The starting design was a 122-residue nanobody (VHH) modelled against a largely helical surface of quinolinate synthase from Clostridium; the target sequence may represent a single domain of the protein. All structures and changes in binding described here were computed, and none was checked by measurement.

Target sequence: MVCPNLETCPFINNSDEKLKDDIIKYKSKFCNADYEKCARFILSNTTVEVPIDLAPDEIKRLERLMKT

Starting nanobody: QWQLVESGGGLVQAGGSLRLSCTASGFTSIIYKEGWYRQTAGNEREWVAAIYLNGFTKYADSVKGRFTISRDNAKNTVYLQMNSLKPEDTAVYYCAARTVDAELYTGGEEYWGQGTPVTVSS

Predicted starting complex, target first:
């Protein structure tokens, strides 16, 4: 399964070398797997704007954002 | 505890219509996606339609133009309007919901109703 937002996601498409290993892990766990578990994907299907720095695994932050 | 309760299934002649309902109650988690699946004997469950919190809807190619998913937030109820029914639409229809639960550090947990049978006769 590949996330429909993979090519446009600002979080995954960050070219910072310091984030390279983390991005590989996020792609394996979320973007190329059950992407509907990704916090960014979930929030993108609400009326709340997705913060540029929201990580796929930030579930507590996701829940706070959804309650606004 | 949580419930997803389907209703509206039954027997209908080809070309006819049915409206399925799914009422959610008792969820402590945030439901962000609701949808319908269907299953025929001896086959895997097939996705049919979905609706998201922002009102975005998606449909399987086999039902596009014939089925419409909608939600009444006041009643916590999702509907599947099925028009121009064909014998191949015969299946047990299942309501499903996906939630976010920060206490468990999980997103995308999926919950299922009991199913409501639909038979379309020729």
């Amino acid at each position: 399964m590949v996330c429909p937002n993979l090519e446009t996601c600002p979080f995954i498409n960050n070219s910072d070398e310091k984030l390279k290993d983390d991005i590989i892990k996020y792609k394996s766990k979320f973007c190329n797997a059950d992407y509907e578990k990704c916090a960014r994907f979930i929030l993108s299907n609400t009326t709340v704007e997705v913060p540029i720095d929201l990580a796929p695994d930030e579930i507590k932050r996701l829940e706070r954002l959804m309650k606004t | 505890q949580w419930q997803l309760v389907e209703s509206g299934g039954g027997l209908v002649q080809a070309g006819g219509s049915l409206r399925l309902s799914c009422t959610a109650s008792g969820f402590t988690s945030i439901i962000y996606k609701e949808g319908w699946y269907r299953q025929t004997a001896g086959n895997e469950r097939e996705w049919v339609a979905a609706i998201y919190l922002n009102g975005f809807t998606k449909y399987a190619d086999s039902v596009k133009g014939r089925f419409t998913i909608s939600r009444d937030n006041a009643k916590n109820t999702v509907y599947l309007q099925m028009n121009s029914l064909k014998p191949e639409d015969t299946a047990v229809y299942y309501c499903a919901a996906r939630t976010v639960d920060a206490e468990l550090y999980t997103g995308g947990e999926e919950y299922w109703g009991q199913g409501t049978p639909v038979t379309v006769s020729s």

Residues are numbered sequentially along each chain, not by an antibody scheme. In the binder's CDR1, Ile30 rested on target Met66 and Lys67, while Tyr32 and Lys33 engaged target Glu36. CDR2 lay against target Asn45 and Thr46. CDR3 reached from acidic Asp34 and Glu36 of the target across a hydrophobic patch (Ile42, Leu62, Met66) to Lys60 and Glu63. Each step mutated the parent sequence, meaning the best design up to that point.

The first step, Tyr105Ile, replaced a CDR3 tyrosine that lay against target Lys60 and hydrogen-bonded to it. The predicted bottom line was essentially unaffected binding, and the parent sequence was kept. Ile105 lost the hydrogen bond but touched target Ile59 as well as Lys60, suggesting that the bond was dispensable or offset by nonpolar contact.

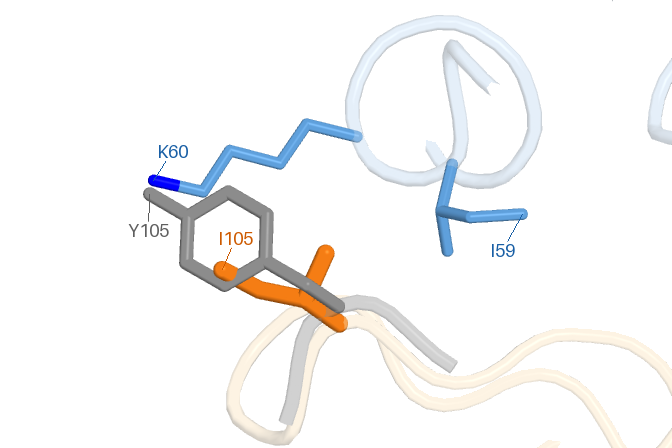
Tyr105Ile with target Ile59 and Lys60, showing the old side chain in gray, the new one in orange and target residues in blue. In every panel, a dashed line is a polar contact in that particular model; the description keeps to bonds found in a majority of the models.

Ala102Arg/Tyr105Pro/Glu109Tyr altered CDR3, where Ala102 contacted target Lys60 and Glu63, Tyr105 held Lys60, and Glu109 grazed Lys37. The computed verdict was greatly worsened binding. The variant could not be placed reliably on the target; crowding by arginine or a loop distorted by proline are possible causes.

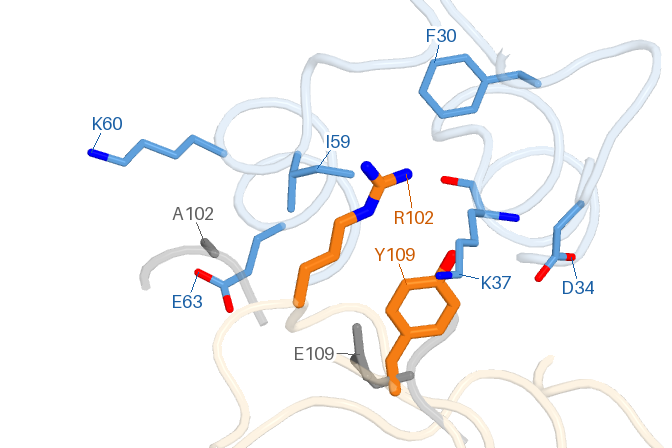
Ala102Arg and Glu109Tyr, laid onto the parent's pose, near target Lys37, Lys60 and Glu63.

Tyr52Lys/Val100Thr/Ala102Lys changed binder residues that sat, respectively, on target Asn45, the hydrophobic patch, and Lys60 and Glu63. Against the target, this was predicted to make a far worse binder. No dependable binding mode emerged. A hydroxyl on the hydrophobic patch or a lysine beside target Lys60 may have been costly.

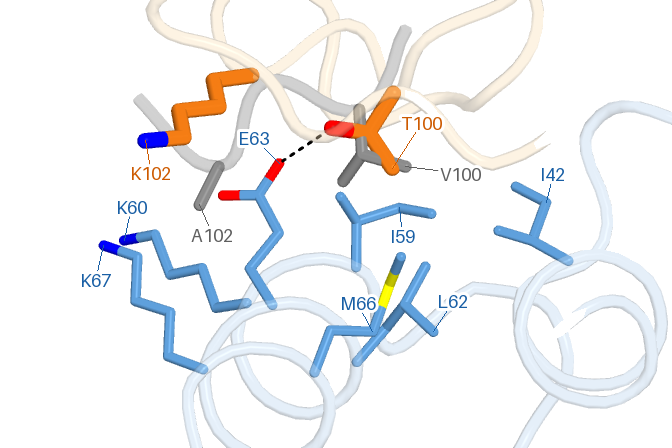
Val100Thr and Ala102Lys with target Ile42, Lys60, Leu62, Glu63 and Met66.

Asn54Ser/Thr106Gly/Gly108Tyr replaced a CDR2 asparagine that lay on target Asn45 and Thr46, bonding backbone to backbone with Asn45, along with two CDR3 residues at the interface margin. On computed evidence, the combination seemed to hurt binding. Its placement was uncertain, so contacts could not explain the loss.

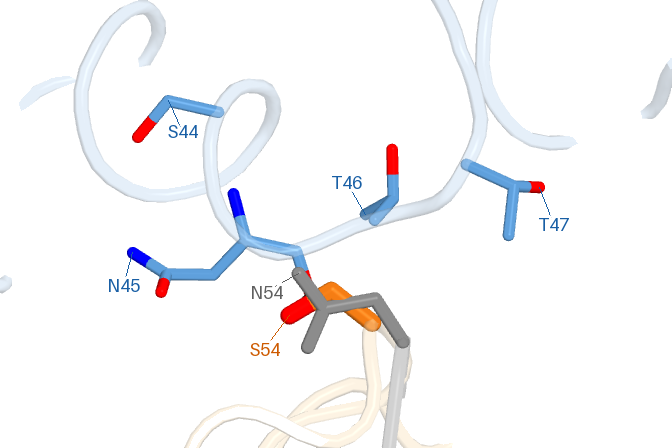
Asn54Ser with target Ser44, Asn45, Thr46 and Thr47.

Asn54Thr/Asp101Tyr/Ala102Arg changed the same asparagine, an aspartate that skimmed target Ile59 and Glu63, and the alanine against Lys60 and Glu63. The set was predicted to be strongly unfavorable for binding, and it gave no trustworthy complex. A long cationic residue at binder position 102 again accompanied a large loss, though it had not been tested alone.

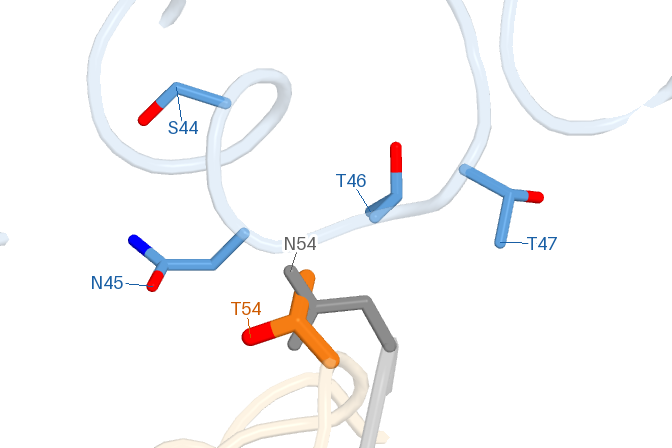
Asn54Thr beside the target segment from Ser44 to Thr47.

Phe56Tyr/Arg98Leu/Gly107Glu removed an arginine that formed salt bridges with target Asp34 and Glu36. Binder Phe56 had only brushed target Asn45, and Gly107 had lightly met Lys37, Ile42 and Ile59. The modelled result was much poorer binding, with no settled orientation. The missing salt bridges or a new charge near the target isoleucines could have contributed.

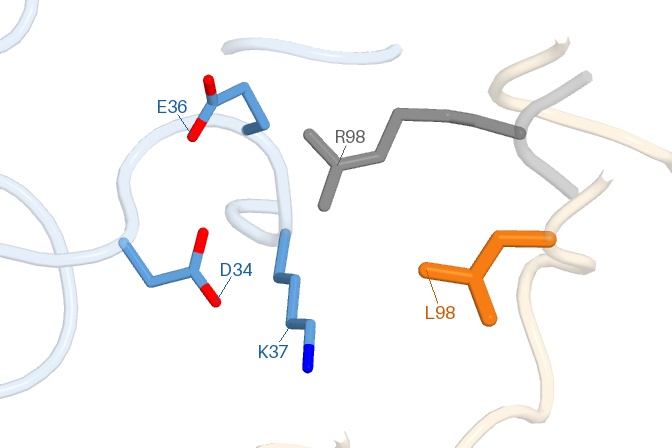
Arg98Leu with target Asp34, Glu36 and Lys37.

Phe56Asn/Ala102Ser/Tyr105Asp placed polar residues where the binder grazed target Asn45, rested on Lys60 and Glu63, and hydrogen-bonded to Lys60. The predicted verdict was improved binding, and this variant became the parent sequence. Ser102 kept the alanine's contacts and added backbone and side-chain hydrogen bonds to target Glu63, whereas Asn56 and Asp105 made only faint contact. This step could not show which mutation was responsible.

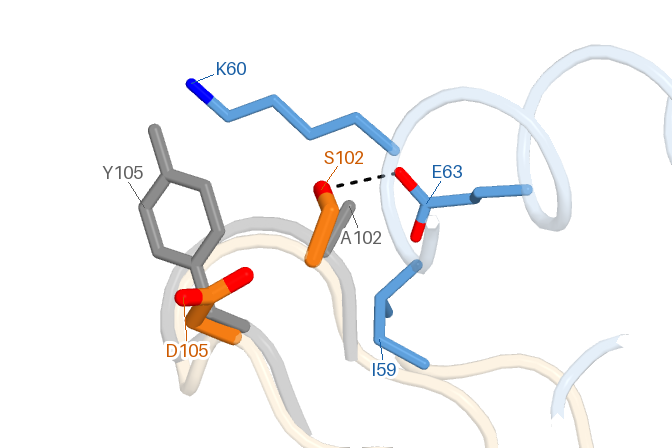
Ala102Ser and Tyr105Asp with target Ile59, Lys60 and Glu63.

Asn56Asp/Ser102Gly/Gly107Phe exchanged that Glu63-bonded serine and two binder residues with only glancing contacts. In the model, it made for a worse binder. Phe107 reached target Phe30, Lys37 and Ile59, but Gly102 retained only the backbone bond to Glu63, and binder Arg98 now lay near the like-charged target Lys37. Lost packing and repulsion may have outweighed the aromatic contacts.

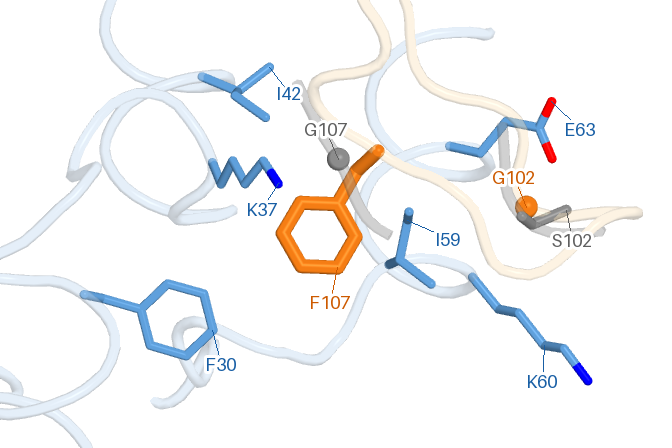
Ser102Gly and Gly107Phe with target Phe30, Lys37, Ile59, Lys60 and Glu63.

Asp101His removed a negative charge that sat close to target Glu63. It appeared binding-neutral in the prediction, so the parent sequence stood. His101 only grazed target Ile59, which suggested that the apparent repulsion had cost little.

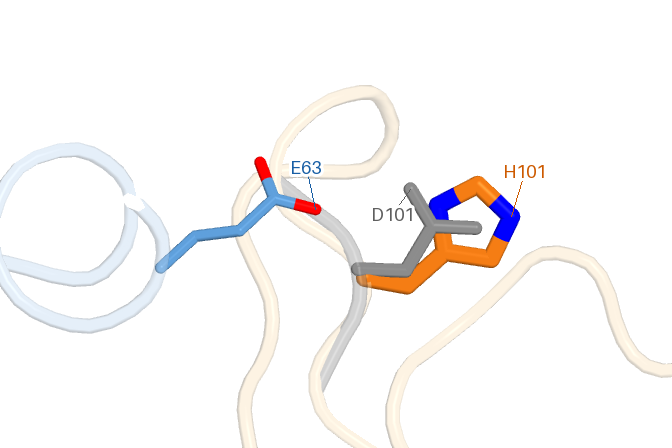
Asp101His beside target Glu63.

Tyr52Arg/Val100Ile/Ser102His replaced the valine on the hydrophobic patch, the serine at target Glu63, and a tyrosine that in this parent hydrogen-bonded to target Glu36 and lay on Phe41 and Asn45. It was computed to be unfavorable for binding. Arg52 formed a salt bridge with Glu36, but Ile100 shifted from the patch to target Ile59 and Glu63, and His102 kept a hydrogen bond without the packing. New charge pairing apparently did not compensate for poorer fit.

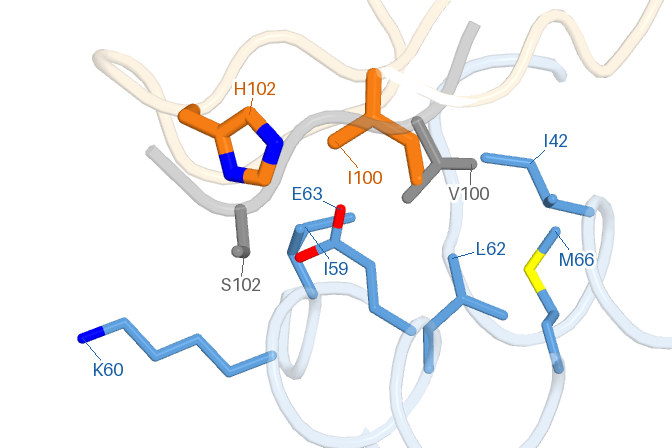
Val100Ile and Ser102His with target Ile42, Ile59, Leu62, Glu63 and Met66.

Val100Tyr changed only the residue on target Ile42, Leu62 and Met66. The predicted outcome was poorer binding. Tyr100 kept those partners, but binder Ile30 lost its hold on target Met66 and Lys67. The large ring probably displaced the neighboring CDR1 contact.

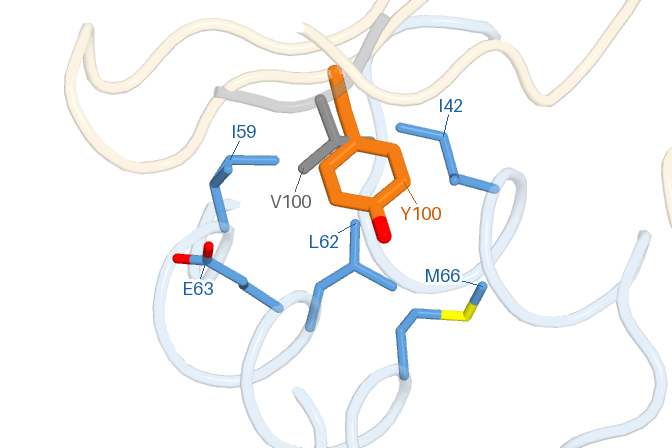
Val100Tyr with target Ile42, Leu62 and Met66.

Thr99Ile/Ser102Leu/Gly107Leu replaced a threonine with no persistent target contact, the Glu63-bonded serine and a marginal glycine. Computed binding worsened. Leu107 met target Ile42 and Ile59, but Leu102 made no hydrogen bonds to Glu63, and binder Val100 and Ile30 lost target Ile42 and Lys67, respectively. The added bulk seemed to compete with existing contacts.

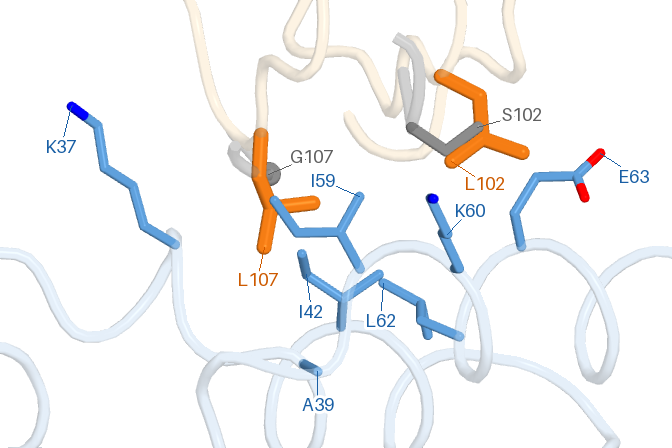
Ser102Leu and Gly107Leu with target Ile42, Ile59, Lys60 and Glu63.

Ser102Ala removed the hydroxyl that bonded to target Glu63. This was predicted to make a better binder, and it became the parent sequence. Ala102 preserved both the packing on target Lys60 and Glu63 and the backbone hydrogen bond, so the hydroxyl may not have repaid the cost of shedding water. The earlier gain could now be traced to Phe56Asn, Tyr105Asp or both.

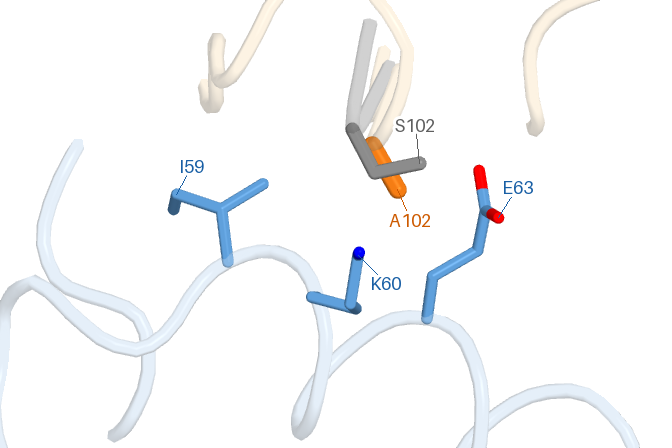
Ser102Ala with target Ile59, Lys60 and Glu63.

Arg98Tyr/Val100Leu/Gly108Leu changed the arginine paired with target Asp34 and Glu36, the valine on the patch, and a glycine that skimmed Glu36, Lys37 and Ile42. It was favorable for predicted binding and was carried forward as the parent sequence. Leu108 settled against target Lys37, Ile42 and Ile59, Leu100 covered Leu62, Glu63 and Met66, and Tyr98 had no lasting contact. Binder Asn56 and Lys58 gained hydrogen bonds to target Asn45 and Tyr35, although Tyr32 lost its bond to the Glu36 backbone. Broader hydrophobic coverage plausibly outweighed the lost salt bridges.

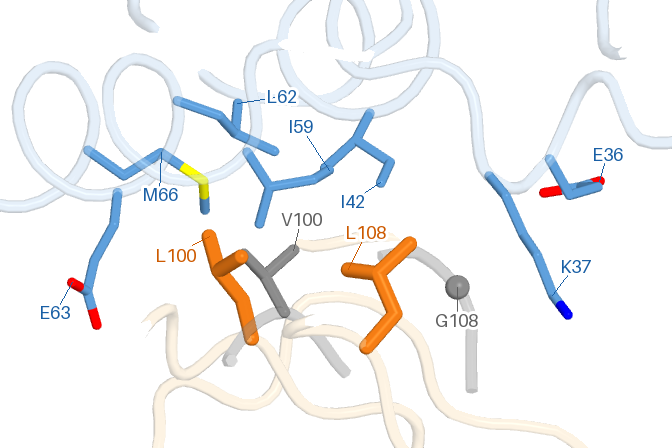
Val100Leu and Gly108Leu with target Lys37, Ile42, Ile59, Leu62 and Met66.

Leu100Val/Ala102Ser/Leu108Gly took both leucines off that surface and returned serine to the position against target Lys60 and Glu63. In the prediction, it seemed to hurt binding severely. Val100 regained its former contacts and Ser102 bonded to Glu63, but Gly108 only brushed target Lys37, and binder Lys58 lost a salt bridge to target Glu36. With Tyr98 still present, this pointed to the value of the leucines, although the serine probably shared in the loss.

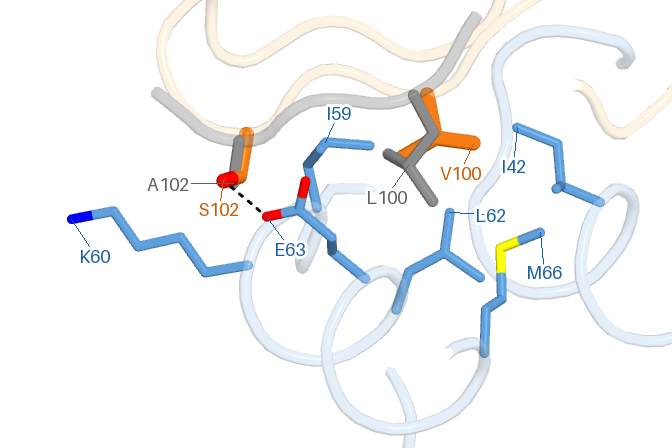
Leu100Val and Ala102Ser with target Ile42, Lys60, Leu62, Glu63 and Met66.

Tyr52Arg/Asn54His/Leu100Trp altered the CDR2 contacts with target Glu36, Phe41, Asn45 and Thr46, together with the leucine on Leu62, Glu63 and Met66. The bottom line was far poorer predicted binding, without a credible docked arrangement. Tryptophan may have been too large, as tyrosine appeared to be, but the CDR2 mutations could also have been responsible.

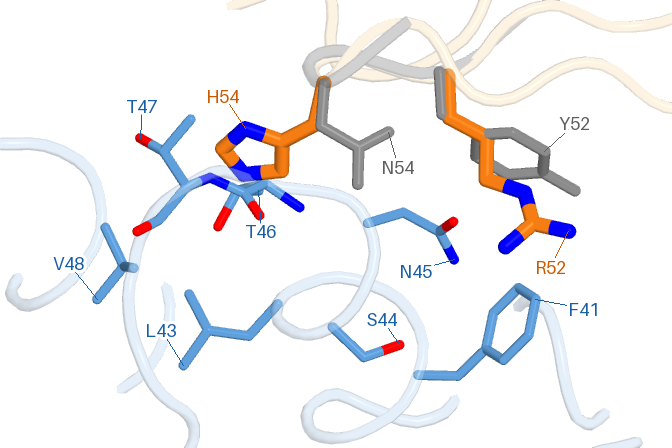
Asn54His and Tyr52Arg, laid onto the parent's pose, near target Phe41, Asn45 and Thr46.

Tyr32Leu/Asn56His/Gly107Ile replaced a tyrosine on target Ile42, an asparagine bonded to Asn45 and a glycine just reaching Ile59. The computed verdict was sharply worsened binding. The complex was too uncertain to identify a cause.

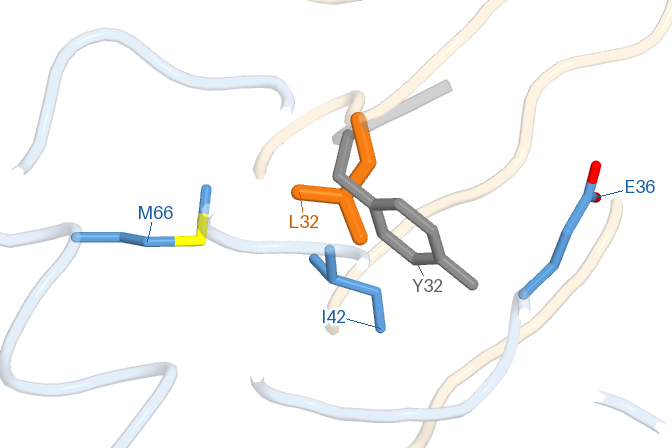
Tyr32Leu with target Glu36, Ile42 and Met66.

The best design overall carried Phe56Asn/Arg98Tyr/Val100Leu/Tyr105Asp/Gly108Leu. It was predicted to bind far better than the starting nanobody, with moderate confidence in its modelled interface.

Final sequence: QWQLVESGGGLVQAGGSLRLSCTASGFTSIIYKEGWYRQTAGNEREWVAAIYLNGNTKYADSVKGRFTISRDNAKNTVYLQMNSLKPEDTAVYYCAAYTLDAELDTGLEEYWGQGTPVTVSS

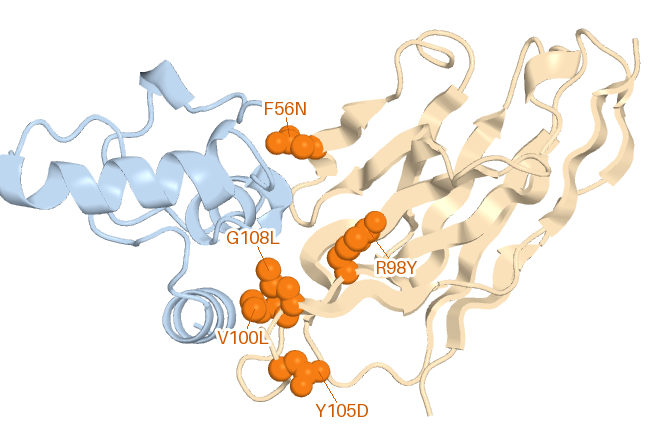
The final complex, with the target in pale blue, the binder in pale orange and side chains that differ from the start as orange spheres.

Overall, the predictions favored medium-sized aliphatic side chains on the target's hydrophobic surface, with binder Leu100 on Leu62 and Met66, Leu108 on Lys37, Ile42 and Ile59, and Ile30 on Met66 and Lys67. The leucines were never tested separately. Binder position 102 did best as alanine, fitting closely against target Lys60 and Glu63 while its backbone supplied a hydrogen bond. On the polar side, binder Lys33, Tyr52 and Lys58 engaged target Glu36, while Asn54 and Asn56 bonded to Asn45. Positions 101 and 105 tolerated some change, and the Arg98 salt bridges were dispensable alongside the leucines.

The predictions argued against a bulky aromatic at binder position 100. Long side chains at 102, replacements for Gly107 and changes to Tyr52 or Asn54 also consistently accompanied losses, although only in combination with other mutations. Added hydrogen bonds or salt bridges did not ensure better predicted binding, especially where existing packing was disturbed.